Client: The target is a YgiT-type zinc finger from Bacillota: MNCFVCRGWMKEEKTAFMVEIDKQIIIVKNVPSRRCTQCGETTYADDVAHELERIVNELRKSPVEVSIVDYEAKPAA

The starting nanobody is: EVQLLESGGGEVQPGGSLRLSCAASGFTKRYYRESWYRQAPGKQREWVSTIDVSGEIFYAESVKGRFTISRDNAKNTLYLQMSSLRAEDTAVYYCAKRPGLYFNSYYDGDADIYWGQGTLVTVKP

Predicted structure:
């Protein structure tokens, strides 16, 4: 699969996911990802993307400014 | 309102140098993927270089060793130092900024990219 940004080759690796929502920063480490070897663009399989949404939504319930969690040790539903 | 404004383009001889700047205003998030692209007359826009949210830097093969991307966060400005310029580097150069950048292609994401107006670089034949 070629990168849609730069047409470079994608490789599988674990990456840190970061999103900023309503002044809250959420970082999920060690996410199974595909990352472009040329430009660093990162994509996720559908099941990983759905799990990231679940993790983010759970972490947003807490009134903290910054959350850092491991994908493999994600919060319970 | 967000704005990106490129400057520093102009005419230069082959082998010469130029430094492009991209001044950003109105952006409220702390972390962006910031890039340079270029478009030569009659061609598709092509990616040139990126600073990722982690600070990692990437270059297209055609510009490695000749172009240097950098960022001054205090001035909210992205730079592209170009050296050893060639005729094929002639293009309009655009800066681009995208928030939240470990975002996946699961969403068709062009709507999240902010573009500048461009600055023309002409390398004389």
């Amino acid at each position: 699969m070629n990168c849609f940004v730069c047409r470079g080759w994608m490789k599988e690796e674990k990456t840190a996911f970061m999103v900023e929502i309503d002044k809250q920063i959420i970082i999920v480490k060690n996410v199974p990802s595909r990352r472009c070897t040329q430009c660093g663009e990162t994509t996720y399989a559908d099941d990983v993307a759905h799990e990231l949404e679940r993790i983010v939504n759970e972490l947003r319930k807490s009134p903290v400014e910054v959350s850092i969690v491991d994908y493999e040790a994600k919060p319970a539903a | 309102e967000v704005q990106l404004l490129e400057s520093g383009g102009g005419e230069v001889q082959p082998g010469g140098s130029l430094r492009l700047s991209c001044a950003a205003s109105g952006f409220t998030k702390r972390y962006y993927r910031e890039s340079w692209y270029r478009q030569a007359p009659g061609k598709q826009r092509e990616w040139v270089s990126t600073i990722d949210v982690s600070g990692e830097i990437f270059y297209a093969e055609s510009v490695k060793g000749r172009f240097t991307i950098s960022r001054d966060n205090a001035k909210n400005t992205l730079y592209l130092q170009m050296s050893s310029l060639r005729a094929e580097d002639t293009a309009v150069y655009y800066c681009a900024k995208r928030p939240g950048l470990y975002f996946n292609s699961y969403y068709d994401g062009d709507a999240d990219i902010y573009w500048g107006q461009g600055t023309l670089v002409t390398v004389k034949p």

Consultant: Every structure and binding effect here is a computed prediction, not a measurement.

Client: Numbering sequentially along each chain, the first round swaps the binder's asparagine 104 to tyrosine. Asn104, in CDR3, only grazes the target's Ala49. What happens?

Consultant: Predicted binding is essentially unchanged, so the start remains the working design. Tyr104 rests against the target's Phe17 and Glu53, but the binder's Lys29 stops packing against target Glu20, perhaps offsetting that gain.

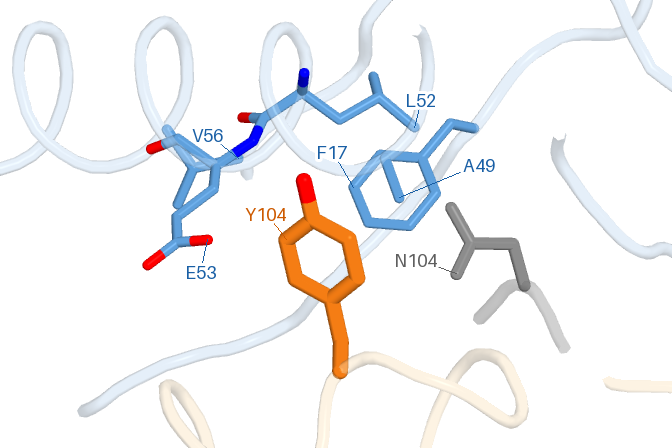
Asparagine 104 (gray, overlaid on the new pose) to tyrosine (orange), with target Phe17, Ala49 and Glu53 in blue. The close-ups each come from a single predicted structure, whose polar contacts are dashed; the text goes by what most predictions agree on, which may be fewer bonds.

Client: What about glutamate 56 to isoleucine, in CDR2? Glu56 forms a salt bridge with the target's Arg35.

Consultant: That is predicted to impair binding. No reliable pose emerges, but isoleucine has no charge to pair with arginine, which is the likely cost.

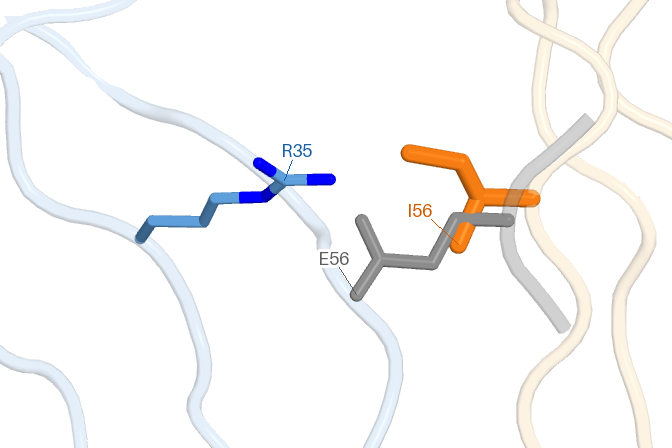
Glutamate 56 to isoleucine, beside target Arg35.

Client: And arginine 33 to tyrosine? In CDR1, Arg33 hydrogen-bonds to the backbone of target Cys39 and lies against target Glu41, forming a salt bridge.

Consultant: Predicted binding is sharply reduced, and the binder's placement becomes uncertain. A rigid, neutral ring probably cannot replace arginine's flexible reach and positive charge.

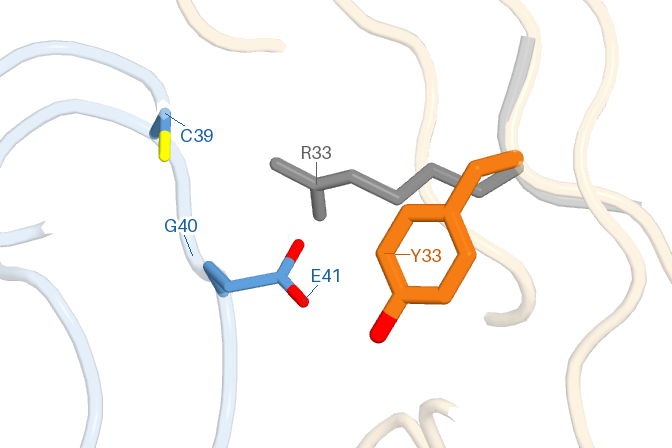
Arginine 33 to tyrosine, overlaid on the earlier pose, with target Cys39, Gly40 and Glu41.

Client: Back at the light contact with target Ala49, how does asparagine 104 to arginine fare?

Consultant: It is predicted to be tolerated, but is not kept. Arg104 finds no stable partner, while the binder's Lys29 and Phe58 lose their packing against target Glu20 and Gln38, respectively.

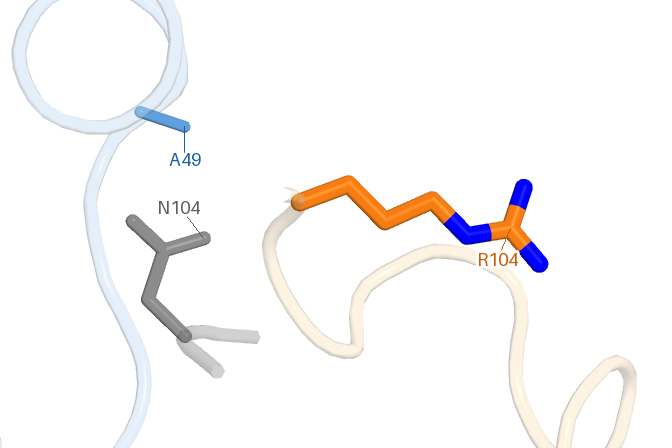
Asparagine 104, overlaid on the new pose, to arginine, near target Ala49.

Client: What of arginine 33 to lysine, at the contact with target Cys39 and Glu41?

Consultant: Predicted binding is reduced, though less than with tyrosine, and there is no trustworthy pose. Charge alone seems insufficient: arginine's longer, forked side chain may be needed to reach both partners.

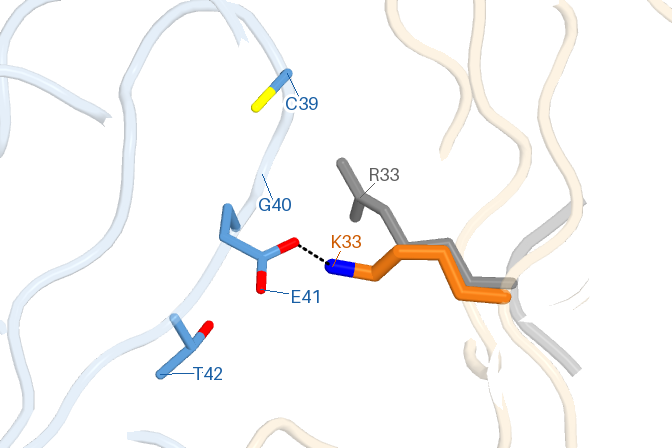
Arginine 33 to lysine, with target Cys39 through Thr42.

Client: Tyr102 in CDR3 leans on the target's Phe17. What does tyrosine 102 to phenylalanine do?

Consultant: Predicted binding is about the same, so Tyr102 stays. Without its hydroxyl, the ring meets target Ile21 and Val56 instead, and the binder's Phe103 gains target Ala49. This looks like an even trade of hydrophobic contacts.

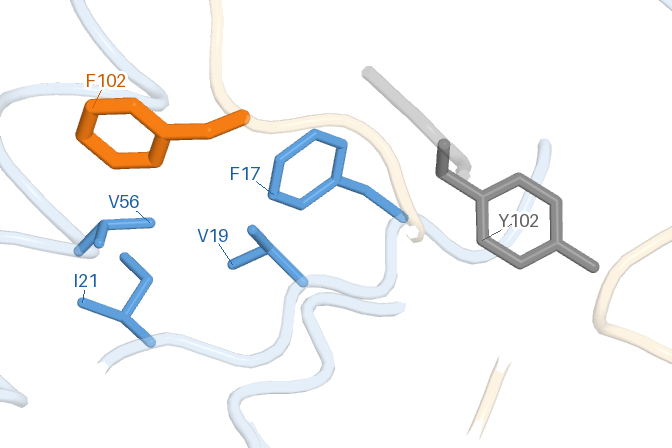
Tyrosine 102, overlaid on the new pose, to phenylalanine, with target Phe17, Ile21 and Val56.

Client: Its neighbour Phe103 just brushes the target's Glu41, Thr42 and Tyr44. How about phenylalanine 103 to glutamine?

Consultant: The swap is predicted to be damaging. It yields no dependable pose, and those faint contacts do not explain the loss.

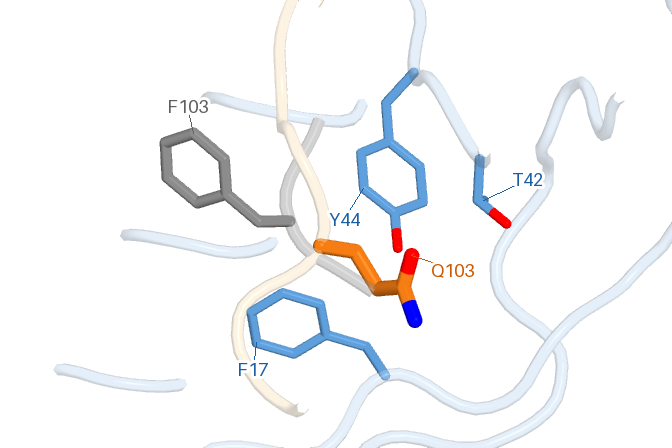
Phenylalanine 103 to glutamine, with target Phe17, Thr42 and Tyr44.

Client: The next round takes serine 54 to phenylalanine. Ser54, in CDR2, has no lasting contact with the target.

Consultant: Predicted binding is greatly improved, and this becomes the working design. Phe54 settles against the target's Ala16 and Met18, probably burying a hydrophobic patch that small, polar serine leaves open. The binder's framework Glu61 also gains a backbone hydrogen bond to target Gln38.

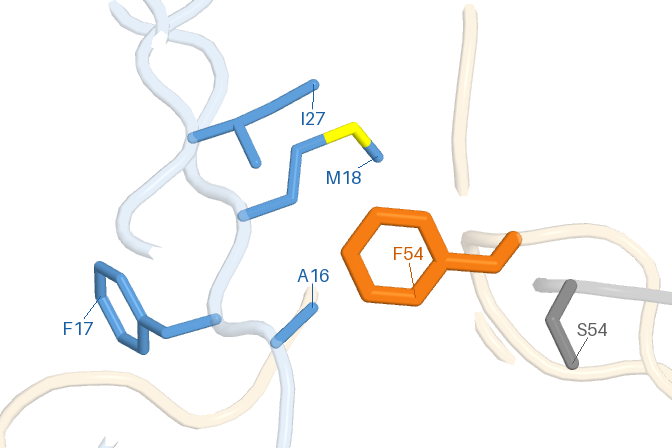
Serine 54 to phenylalanine, with target Ala16, Met18 and Ile27.

Client: With that ring on target Ala16 and Met18, what follows from phenylalanine 54 to proline?

Consultant: It is predicted to be severely damaging, leaving no reliable placement. Proline presumably cannot cover the same patch, and its constrained backbone may distort the loop.

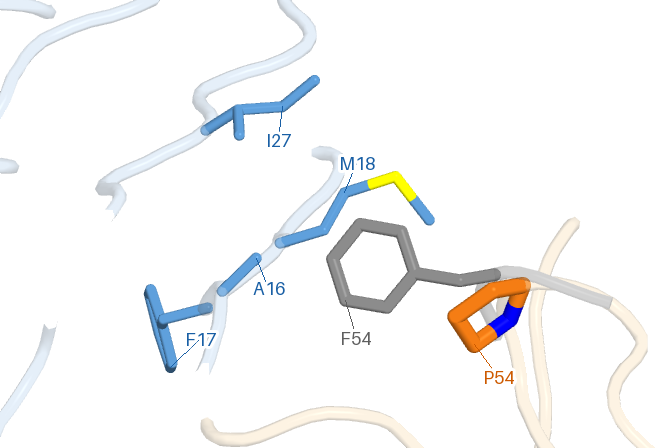
Phenylalanine 54 to proline, with target Ala16, Met18 and Ile27.

Client: And arginine 33 to histidine? Arg33 still holds the target's Cys39 backbone and Glu41.

Consultant: That is predicted to impair binding badly, again with an uncertain pose. Histidine is shorter and mostly neutral. Together with tyrosine and lysine, it suggests that both charge and geometry matter here.

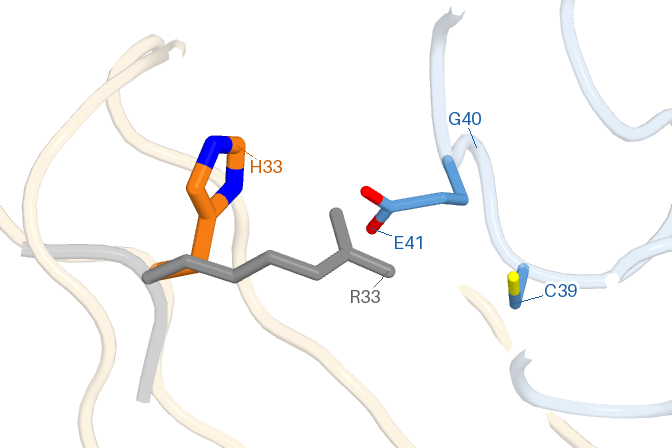
Arginine 33 to histidine, with target Cys39, Gly40 and Glu41.

Client: In the working design, Phe103 now rests on target Leu52. What about phenylalanine 103 to lysine?

Consultant: Predicted binding is roughly unchanged, and Phe103 stays. Lys103 makes no persistent contact, so the ring appears dispensable here. The glutamine variant lacks Phe54, which might account for its different outcome, but the contacts do not settle this.

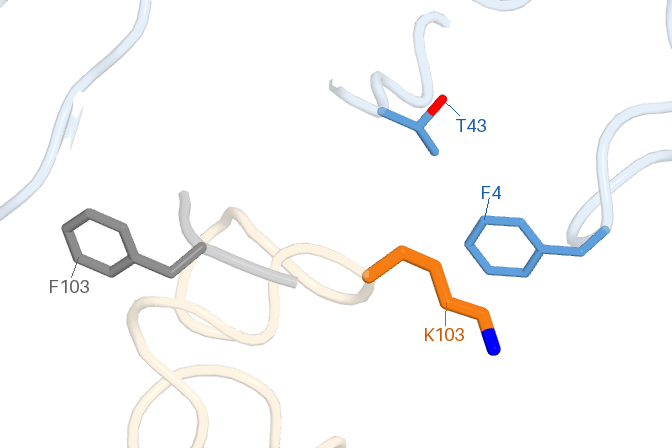
Phenylalanine 103, overlaid on the new pose, to lysine, with target Phe4 and Thr43.

Client: Gly100 in CDR3 has no steady partner on the target. How does glycine 100 to alanine fare?

Consultant: It is predicted to be advantageous and joins the working design. Ala100 nestles against target Met18. Its methyl group probably fills a small gap and may also steady the loop.

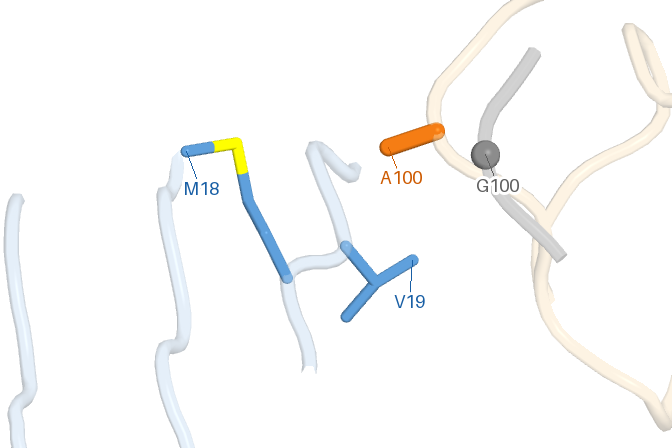
Glycine 100 to alanine, with target Met18 and Val19.

Client: Phe54 now touches the target's Ala16, Met18 and Ile27. What of phenylalanine 54 to glutamine?

Consultant: Predicted binding is greatly reduced. Gln54 only skims target Ala16, and the binder's Tyr31 loses its backbone hydrogen bond to target Glu20. Like serine and proline, glutamine seems a poor substitute for a broad hydrophobic face.

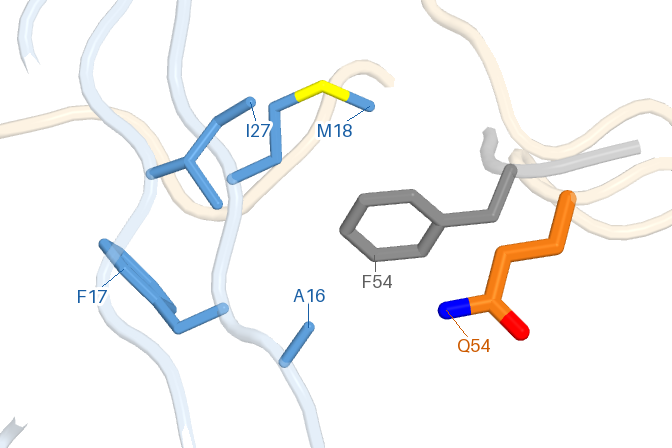
Phenylalanine 54 to glutamine, with target Ala16, Met18 and Ile27.

Client: And tyrosine 31 to phenylalanine, in CDR1? Tyr31 lies against target Met18 and Ile25, besides making that bond to Glu20.

Consultant: It is predicted to be tolerated, without displacing the working design. Phe31 preserves all those contacts, suggesting that the hydroxyl contributes little.

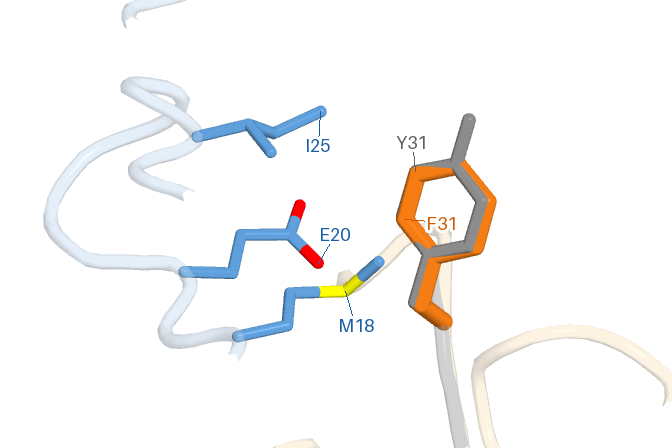
Tyrosine 31 to phenylalanine, with target Met18, Glu20 and Ile25.

Client: Leu101 in CDR3 hardly reaches the target's Phe17 and Met18. What does leucine 101 to glycine do?

Consultant: It is predicted to improve binding and is carried forward. Gly101 forms a backbone-to-backbone hydrogen bond with target Met18, and the binder's Arg33 regains packing against target Glu41. Glycine's small size and flexibility probably let the loop approach the edge of the target's strand.

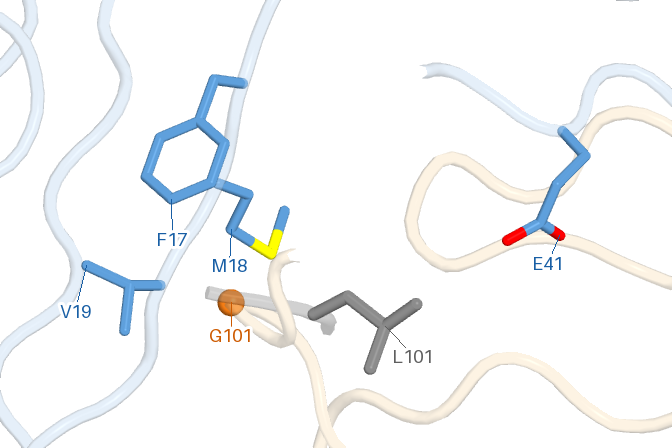
Leucine 101 to glycine, with target Phe17, Met18 and Glu41.

Client: How about tyrosine 106 to phenylalanine? This CDR3 residue makes no consistent target contact.

Consultant: Predicted binding is effectively unchanged, so Tyr106 stays. Phe106 finds no stable partner either, which likely explains why the hydroxyl matters little.

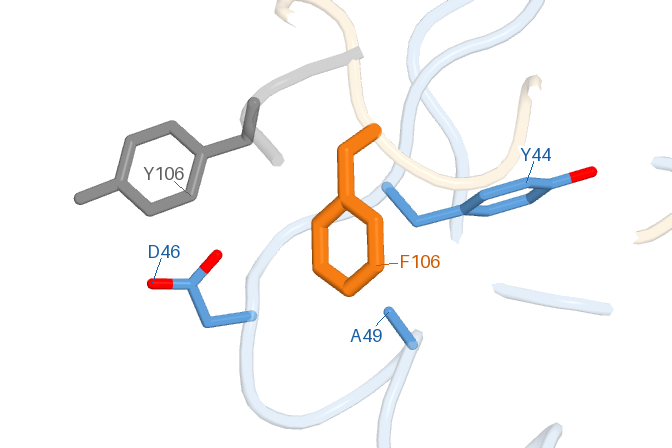
Tyrosine 106 to phenylalanine, with target Tyr44, Asp46 and Ala49.

Client: And alanine 100 to phenylalanine, where the methyl group meets target Met18?

Consultant: That is predicted to be highly damaging. Phe100 merely grazes target Ala16, Phe17 and Met18. The binder's Gly101 loses its bond to target Met18, and its Phe54 leaves target Ile27. A space that suits alanine apparently cannot hold a ring without pushing the loop away.

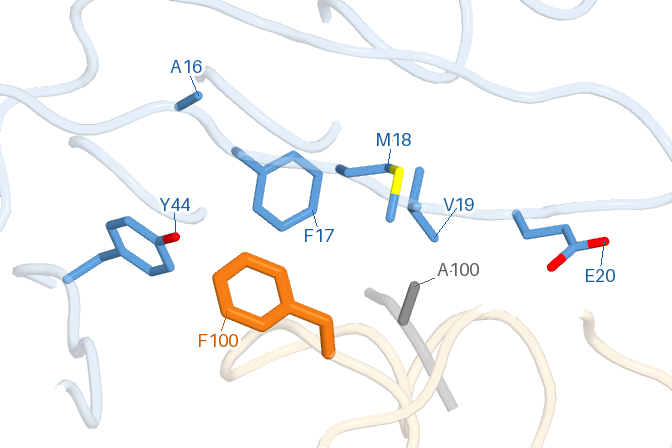
Alanine 100 to phenylalanine, with target Ala16 through Glu20 and Tyr44.

Client: Which design ranks best overall?

Consultant: The one combining serine 54 to phenylalanine, glycine 100 to alanine and leucine 101 to glycine. Its predicted binding is greatly improved over the start, with a confidently modelled interface. Its sequence is: EVQLLESGGGEVQPGGSLRLSCAASGFTKRYYRESWYRQAPGKQREWVSTIDVFGEIFYAESVKGRFTISRDNAKNTLYLQMSSLRAEDTAVYYCAKRPAGYFNSYYDGDADIYWGQGTLVTVKP

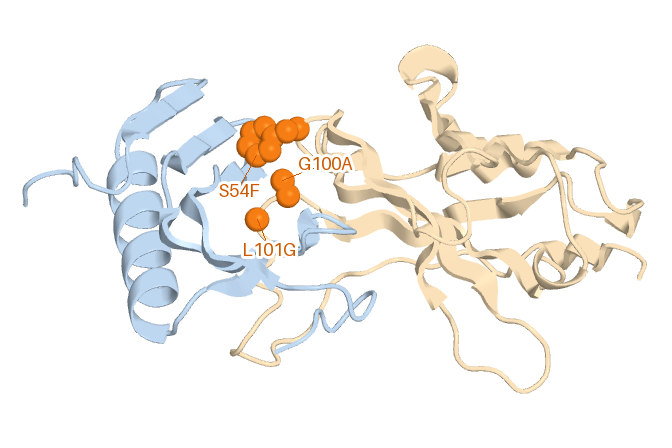
The whole final complex, with the target pale blue, the binder pale orange and side chains that differ from the start as orange spheres.

Client: So what does this target want from a binder?

Consultant: The predictions favor a close hydrophobic fit around the target's Met18 strand. On the binder, that means phenylalanine at 54, small alanine at 100 and either tyrosine or phenylalanine at 31, with glycine at 101 allowing backbone pairing. They also favor matched charges: binder Arg33 for target Glu41 and the Cys39 backbone, and binder Glu56 for target Arg35.

Other modelled contacts are not probed by any swap. The binder's Lys29 and Arg30 hydrogen-bond to target Glu20, its Arg98 pairs with target Glu41, and its Trp47 and Phe58 cover target Gln38 and Cys39.

Binder positions 102, 104 and 106 accept the swaps tried without predicted gain. Position 103 gives mixed results, although Phe103 ends up against target Phe17, Tyr44, Leu52 and Glu53. The predictions argue against replacing Arg33, removing the charge at 56, putting a polar residue or proline at 54, or crowding positions 100 and 101.